# Mutating an antibody Fv against Microcystis cytidine deaminase

The target is cytidine deaminase from Microcystis: MTLSEQERQQLCDTAREVAKLSYSPYSRFRVGAAVLTDKKIYAGTNVENASYGLSLCAERATLAQIIAAGDREVRAIAIACIDGKNDISQLTPCGACRQWIAELAPQAEIIVCGTQQNYRFNLSDLLPFSFRF

The starting Fv, with its heavy chain (HC) and light chain (LC) each numbered sequentially: VH: DVQLQESGPSLVKPSQTLSLTCSVTGDSISHQGWSWIRKFPGNRLEYMGYVGYDGDSEYNPSLKSRISITRDTSKNQYYLDLNSVTTEDTATYYCANGEFEYWGQGTLVTVSA VL: DIVLTQSPATLSVTPGNSVSLSCRASQSVGFILHWYQQKSHESPRLLIKYAKRLESGIPSRFSGSGSGTDFTLSINSVETEDFGMYFCQQPIKQPYTFGGGTKLEIK

Modelled complex:
Amino acid sequence: MTLSEQERQQLCDTAREVAKLSYSPYSRFRVGAAVLTDKKIYAGTNVENASYGLSLCAERATLAQIIAAGDREVRAIAIACIDGKNDISQLTPCGACRQWIAELAPQAEIIVCGTQQNYRFNLSDLLPFSFRF
Amino acid sequence: DVQLQESGPSLVKPSQTLSLTCSVTGDSISHQGWSWIRKFPGNRLEYMGYVGYDGDSEYNPSLKSRISITRDTSKNQYYLDLNSVTTEDTATYYCANGEFEYWGQGTLVTVSA
Amino acid sequence: DIVLTQSPATLSVTPGNSVSLSCRASQSVGFILHWYQQKSHESPRLLIKYAKRLESGIPSRFSGSGSGTDFTLSINSVETEDFGMYFCQQPIKQPYTFGGGTKLEIK
């Protein structure tokens, strides 16, 4: 569960690097995610669609890869935007992403990578927004 | 573990520039953001600004015209320059990491003629 | 700027008793509020992140609660080492701000 500072820095760097590949022509906000499992680091980006409801967040794109790879043991999820410094409100997992994290990675540390600081949450820090039945 | 240590003058004359150095050990300063905070007589804390992981800085608007925060990654140090000081800038100055987990010991700077 | 108002300014307590310290924000900070302890001639020490998460090495008699604009730091059975200043901080909206502090002192 506990990550080293080097692991956190590596995840945030990976998320920033992969964000450069984002498909985000409508918002112009390039978002990347890096997910650390017991086995390796996975990376993914947001994929926007002209029909807003069909857009895919970087977190979910990356979690889907992990499931498709047969991997399950998620230790951490880092999220970064390389556009729009210091606006972390757009990087806090949305309701849909919180539900996916609750289902697939409930023990993971969630890192929102910022320019001044990283915000490091557990899912329990976000409980009012990720209730399960 | 990350350790921070402030250094610089303890006495600065009005209208001069207050210059402080924060020396960081235990991690590279390029890995996160780093801040300056000051504590006035009477226990009021003021966040002054930061230099980010990318080397860019942002400042408290109350200080924007007078403040500069920079870094030197080869020395693993970052700096505070506060211009045109007055006696109201007398405070204990702290450096801290971006998540405010690690703080220096603080250095008292008195602005007096 | 988000103003954090701490009350009371001074709280006198006999060791062994429990206390609560209040921090009120001028606008919502969600749950992104930290608590610090500062003793004389020392730097601030982070106690609690995100309103409720106790930092490693901090005694379990400390706890935090609240969200939005109203936050509380509780110390269950105060010990002599707990006397000093306590500050809240919002580190979510620039410029980050601190409360004015509560001095916890022996009665």

All structures and binding effects described here are computed, not measured.

## LC G30E

LC G30, in CDR-L1, has no steady contact with the target. With glutamate there, predicted binding is stronger, and this mutant becomes the parent sequence. E30 makes no steady contact either, and HC hydrogen bonds to target N86 and R16 disappear, so the contacts do not explain the gain.

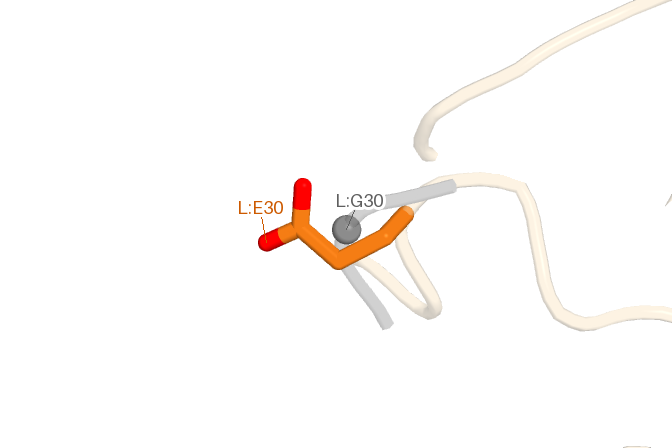
LC G30E, with no target residue near enough to draw; close-ups show old side chains in gray, new ones in orange and target residues in blue. In every panel, a dashed line is a polar contact in that particular model; the text goes by what most predictions agree on, which may be fewer bonds.

## HC E99Q

HC E99, in CDR-H3, lies against target Q117 and N118 and hydrogen-bonds to the N118 backbone. Computed binding goes down with glutamine, so E99 stays. Q99 keeps the packing but loses the hydrogen bond, and the salt bridge from HC E101 to target R120 also goes. A charged carboxylate is probably the better hydrogen-bond acceptor here.

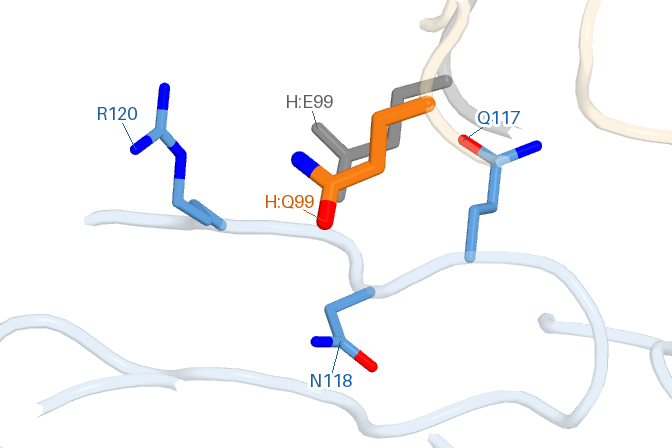
HC E99Q with target Q117, N118 and R120.

## HC G98S

Neighboring HC G98 hydrogen-bonds through its backbone to target Q116. The serine mutant is a far poorer predicted binder and is dropped. S98 only grazes target Q117, and Q116 loses its hydrogen bonds to HC G33, S35 and Y47 as well. Even a small side chain seems to crowd the space Q116 occupies.

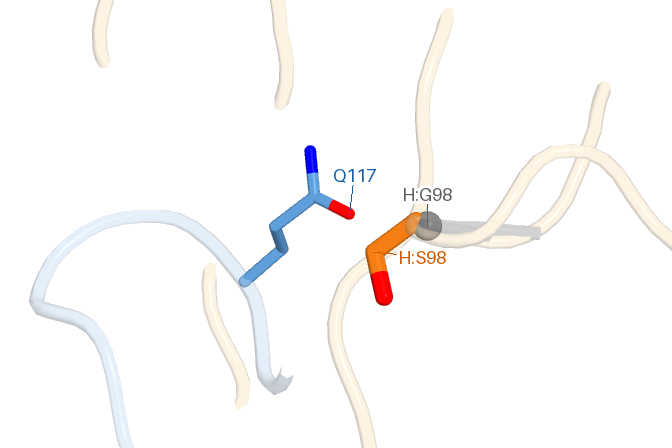
HC G98S with target Q117, the old binder overlaid on the new pose.

## HC G98L

Leucine now replaces the same glycine, whose backbone holds target Q116. Predicted binding is much weaker, and the parent sequence is kept. No reliable pose emerges, so there are no contacts to interpret, though the result fits a shortage of room.

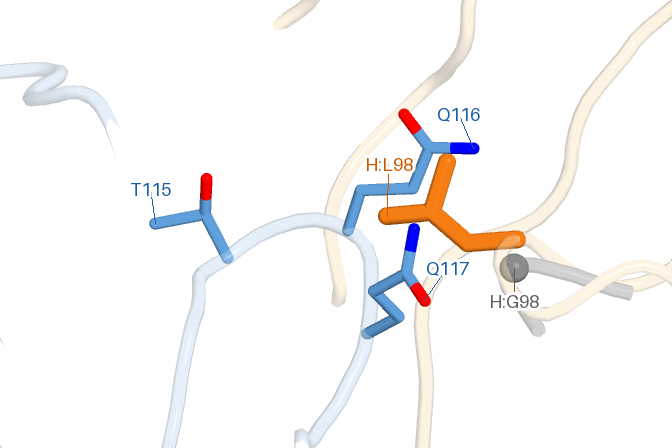
HC G98L overlaid on the parent pose, with target T115, Q116 and Q117.

## HC Y50L

HC Y50, in CDR-H2, rests on target T115 and Q116 and hydrogen-bonds to T115. Leucine is predicted to diminish binding and is not retained. L50 touches only Q116, the pose shifts, and HC G33 and S35 lose their bonds to that residue. The broad tyrosine ring probably supports this target loop better than a shorter, branched side chain.

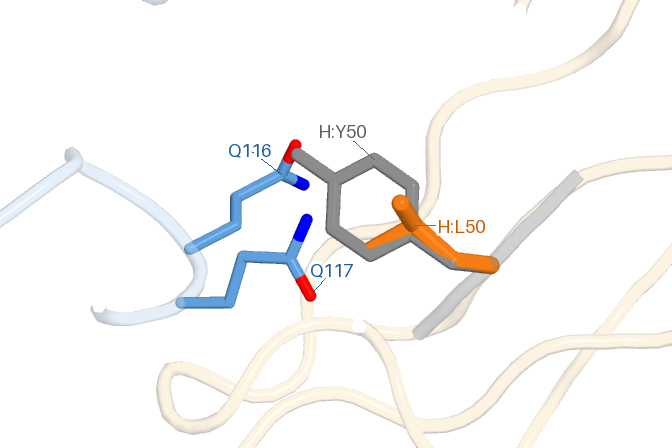
HC Y50L with target Q116 and Q117, the old binder overlaid on the new pose.

## HC G52D

HC G52, also in CDR-H2, just brushes target T115. The aspartate mutant ranks lower, so glycine remains. D52 does pack against T115, but HC Y53 loses its backbone hydrogen bond to that residue and HC D56 its salt bridge to target K85. The added side chain may hold the loop away from its partners.

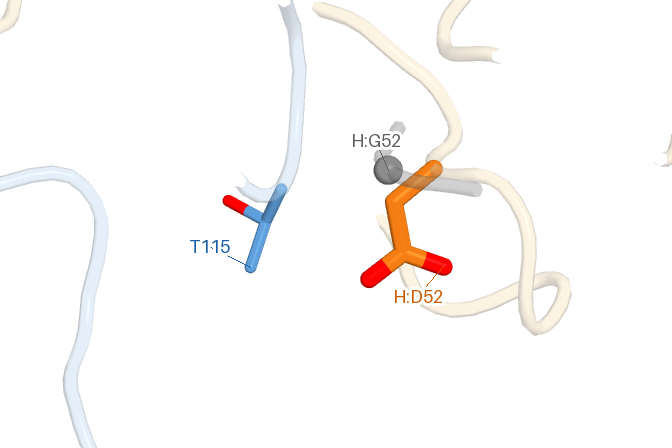
HC G52D with target T115.

## HC S28D

HC S28, in CDR-H1, makes no lasting target contact. Computed binding is about the same with aspartate, and the parent sequence stands. D28 does not engage the target either, which probably explains the indifference.

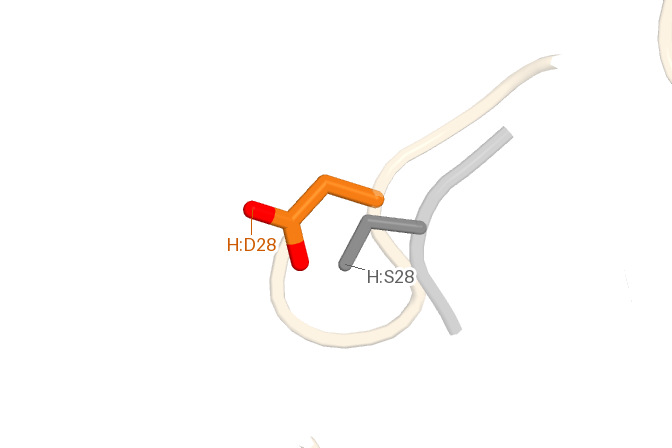
HC S28D, with no target residue near enough to draw.

## HC G98Q

This mutant puts a long, polar side chain on HC G98, the backbone partner of target Q116. Computed binding goes down sharply, and the mutation is discarded. Q98 packs against target Q117, but Q116 loses its bonds to HC positions 33, 35 and 98. Hydrogen-bonding capacity apparently cannot make up for added bulk.

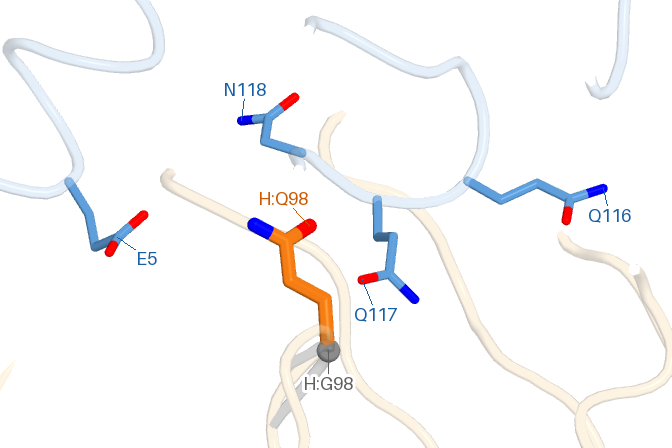
HC G98Q with target E5, Q116, Q117 and N118, the old binder overlaid on the new pose.

## HC G33W

HC G33, in CDR-H1, forms a backbone-to-backbone hydrogen bond with target Q116. Tryptophan makes a much poorer predicted binder and is left behind. W33 spreads across target T115 to N118, but the pose moves and Q116 loses its bonds to HC positions 33, 35 and 47. The ring likely obstructs the close approach those bonds require.

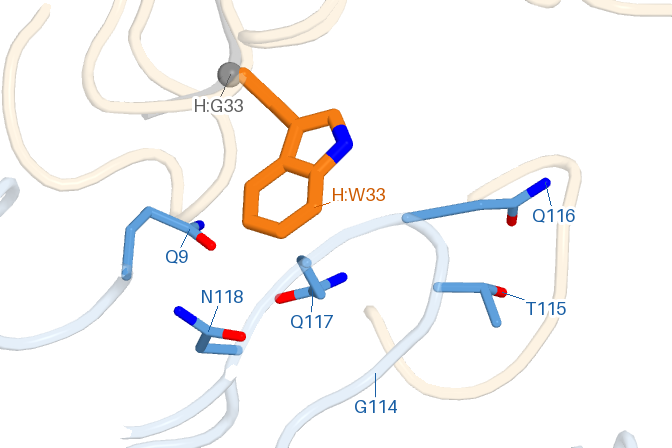
HC G33W with target Q9 and G114 to N118, the old binder overlaid on the new pose.

## LC Y96H

LC Y96, in CDR-L3, sits against target Q116 and hydrogen-bonds to target Y119. Histidine leaves predicted binding essentially unchanged and is not adopted. H96 instead bonds to target Q116 and Q117, so one polar ring seems to substitute for the other by changing partners.

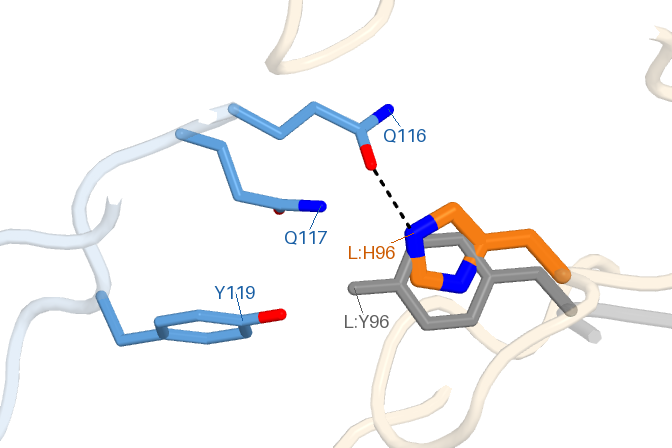
LC Y96H with target Q116, Q117 and Y119.

## HC E58D

HC E58, in CDR-H2, leans on target K85. The aspartate mutant ranks about level with the parent sequence, which is kept. D58 makes the same contact, suggesting that the length of this acid matters little.

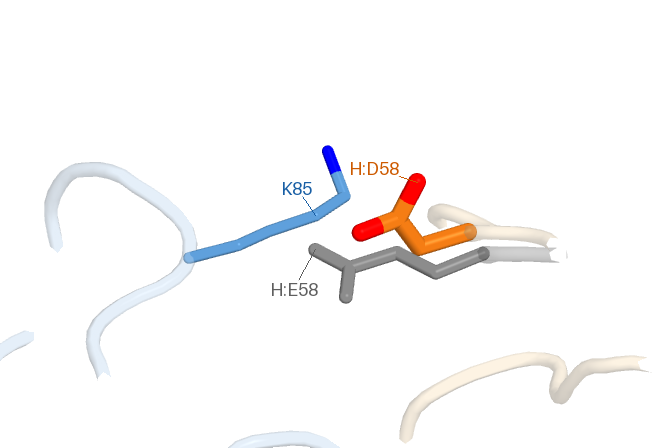
HC E58D with target K85.

## HC G98T

Threonine, small but branched, takes the place of HC G98 and meets the spot where that backbone bonds to target Q116. The mutant ranks far lower and is set aside. It yields no dependable pose. Serine, leucine, glutamine and threonine all cost heavily, suggesting that the site needs glycine's tiny size or its backbone freedom.

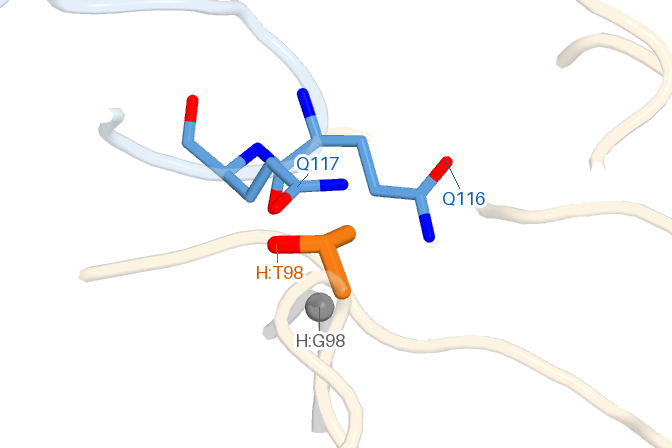
HC G98T overlaid on the parent pose, with target Q116 and Q117.

## HC E58G + LC I32L

HC E58 contacts target K85, while LC I32, in CDR-L1, packs against target F121. Together the mutations are predicted to boost binding, and both enter the parent sequence.

G58 hardly reaches K85, and L32 now lies against target I88 and Y119. Backbone hydrogen bonds appear from HC G98 to target Q117 and from LC Q94 to target D87. Meanwhile, HC S35, Y50 and E101 lose polar contacts with target Q116, T115 and R120, respectively. Leucine's different branching may suit this hydrophobic patch, but neither mutation is tested alone, so the credit cannot be divided.

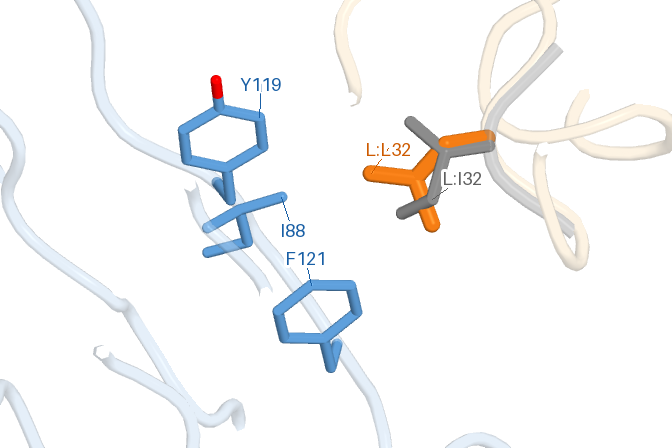
LC I32L with target I88, Y119 and F121.

## HC H31W + HC Y53W

HC H31, in CDR-H1, touches and hydrogen-bonds to target Q9. HC Y53, in CDR-H2, packs on target R16 and T115 and bonds to the T115 backbone. With both changed to tryptophan, predicted binding is weaker, and the pair is rejected.

W31 packs against target E5 and Q9 and bonds to R16 through its backbone, while W53 keeps the old contacts and adds target I82. However, HC Y47 loses target Q116, LC L32 loses target I88, and HC D27 comes close to the like-charged target E5. The larger rings may unsettle the fit elsewhere, though neither can be blamed individually.

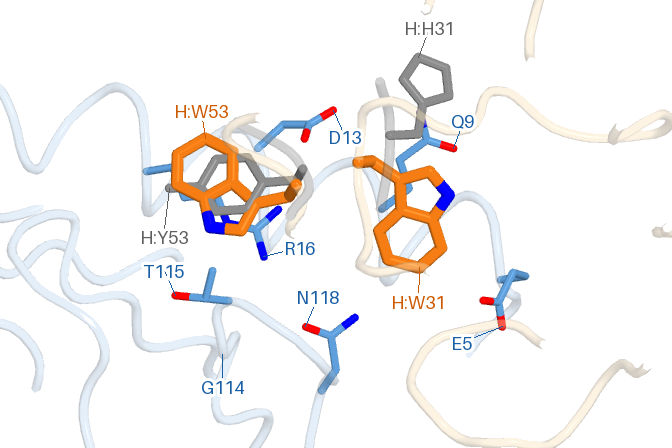
HC H31W + HC Y53W with target E5, Q9, D13, R16, G114, T115 and N118.

## HC D27G

HC D27, in CDR-H1, makes only glancing contact with target Q9. Computed binding goes up with glycine, and the mutation is carried forward. G27 has no steady contact, but nearby HC H31 rearranges: its side chain moves from target Q9 to D13, and its backbone bonds to Q9 and R16. Extra flexibility, or one less negative charge near target E5 and D13, may let the loop settle against the helix.

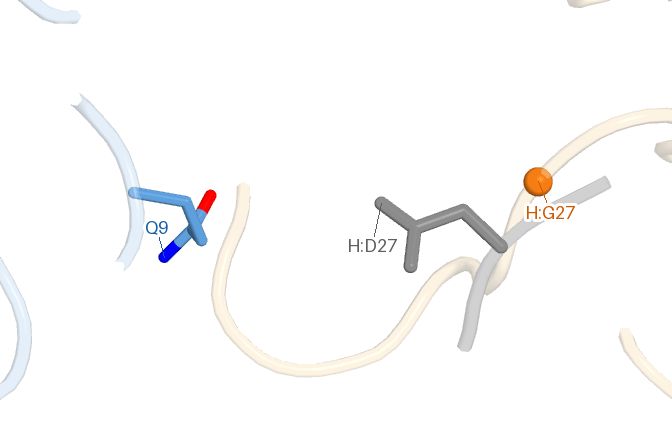
HC D27G with target Q9.

## The resulting design

The best design carries HC D27G + HC E58G + LC G30E + LC I32L. It is a far better predicted binder than the starting Fv, with a confidently modelled interface.

Its sequence is: VH: DVQLQESGPSLVKPSQTLSLTCSVTGGSISHQGWSWIRKFPGNRLEYMGYVGYDGDSGYNPSLKSRISITRDTSKNQYYLDLNSVTTEDTATYYCANGEFEYWGQGTLVTVSA VL: DIVLTQSPATLSVTPGNSVSLSCRASQSVEFLLHWYQQKSHESPRLLIKYAKRLESGIPSRFSGSGSGTDFTLSINSVETEDFGMYFCQQPIKQPYTFGGGTKLEIK

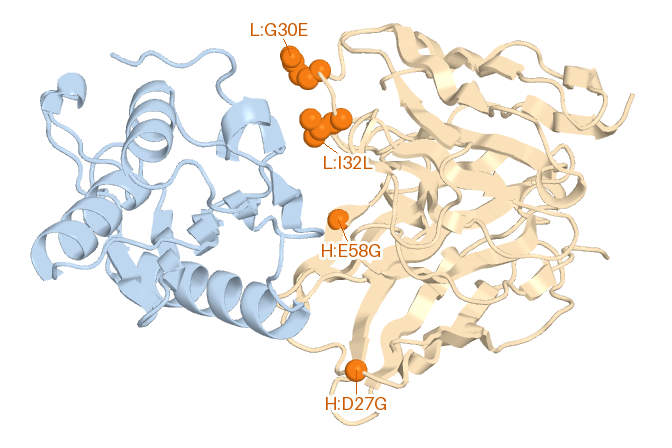
The final complex, with the target pale blue, the binder pale orange and side chains that differ from the start as orange spheres.

## What this target wants from a binder

The predictions favor a close fit around the target's T115 to Q117 loop. That means glycine at HC 98, 33 and 52, tyrosine at HC 50 and glutamate at HC 99, with HC Y47 and Y53 adding hydrogen bonds. At LC 96, tyrosine and histidine serve about equally.

In the final model, LC F31, L32, Y50 and I92 supply hydrophobic and aromatic cover for target I88, Y119 and F121. Salt bridges join HC D56 to target K85 and LC R53 to target D125, while HC H31 meets the helix bearing target Q9, D13 and R16. At the edge, the predictions favor glycine at HC 27, glutamate at LC 30, and HC G58 paired with LC L32.

They disfavor any tested side chain at HC 98, bulk at HC 33 or 52, and paired tryptophans at HC 31 and 53. Extra packing tends not to pay when it displaces the hydrogen bonds around target T115 and Q116.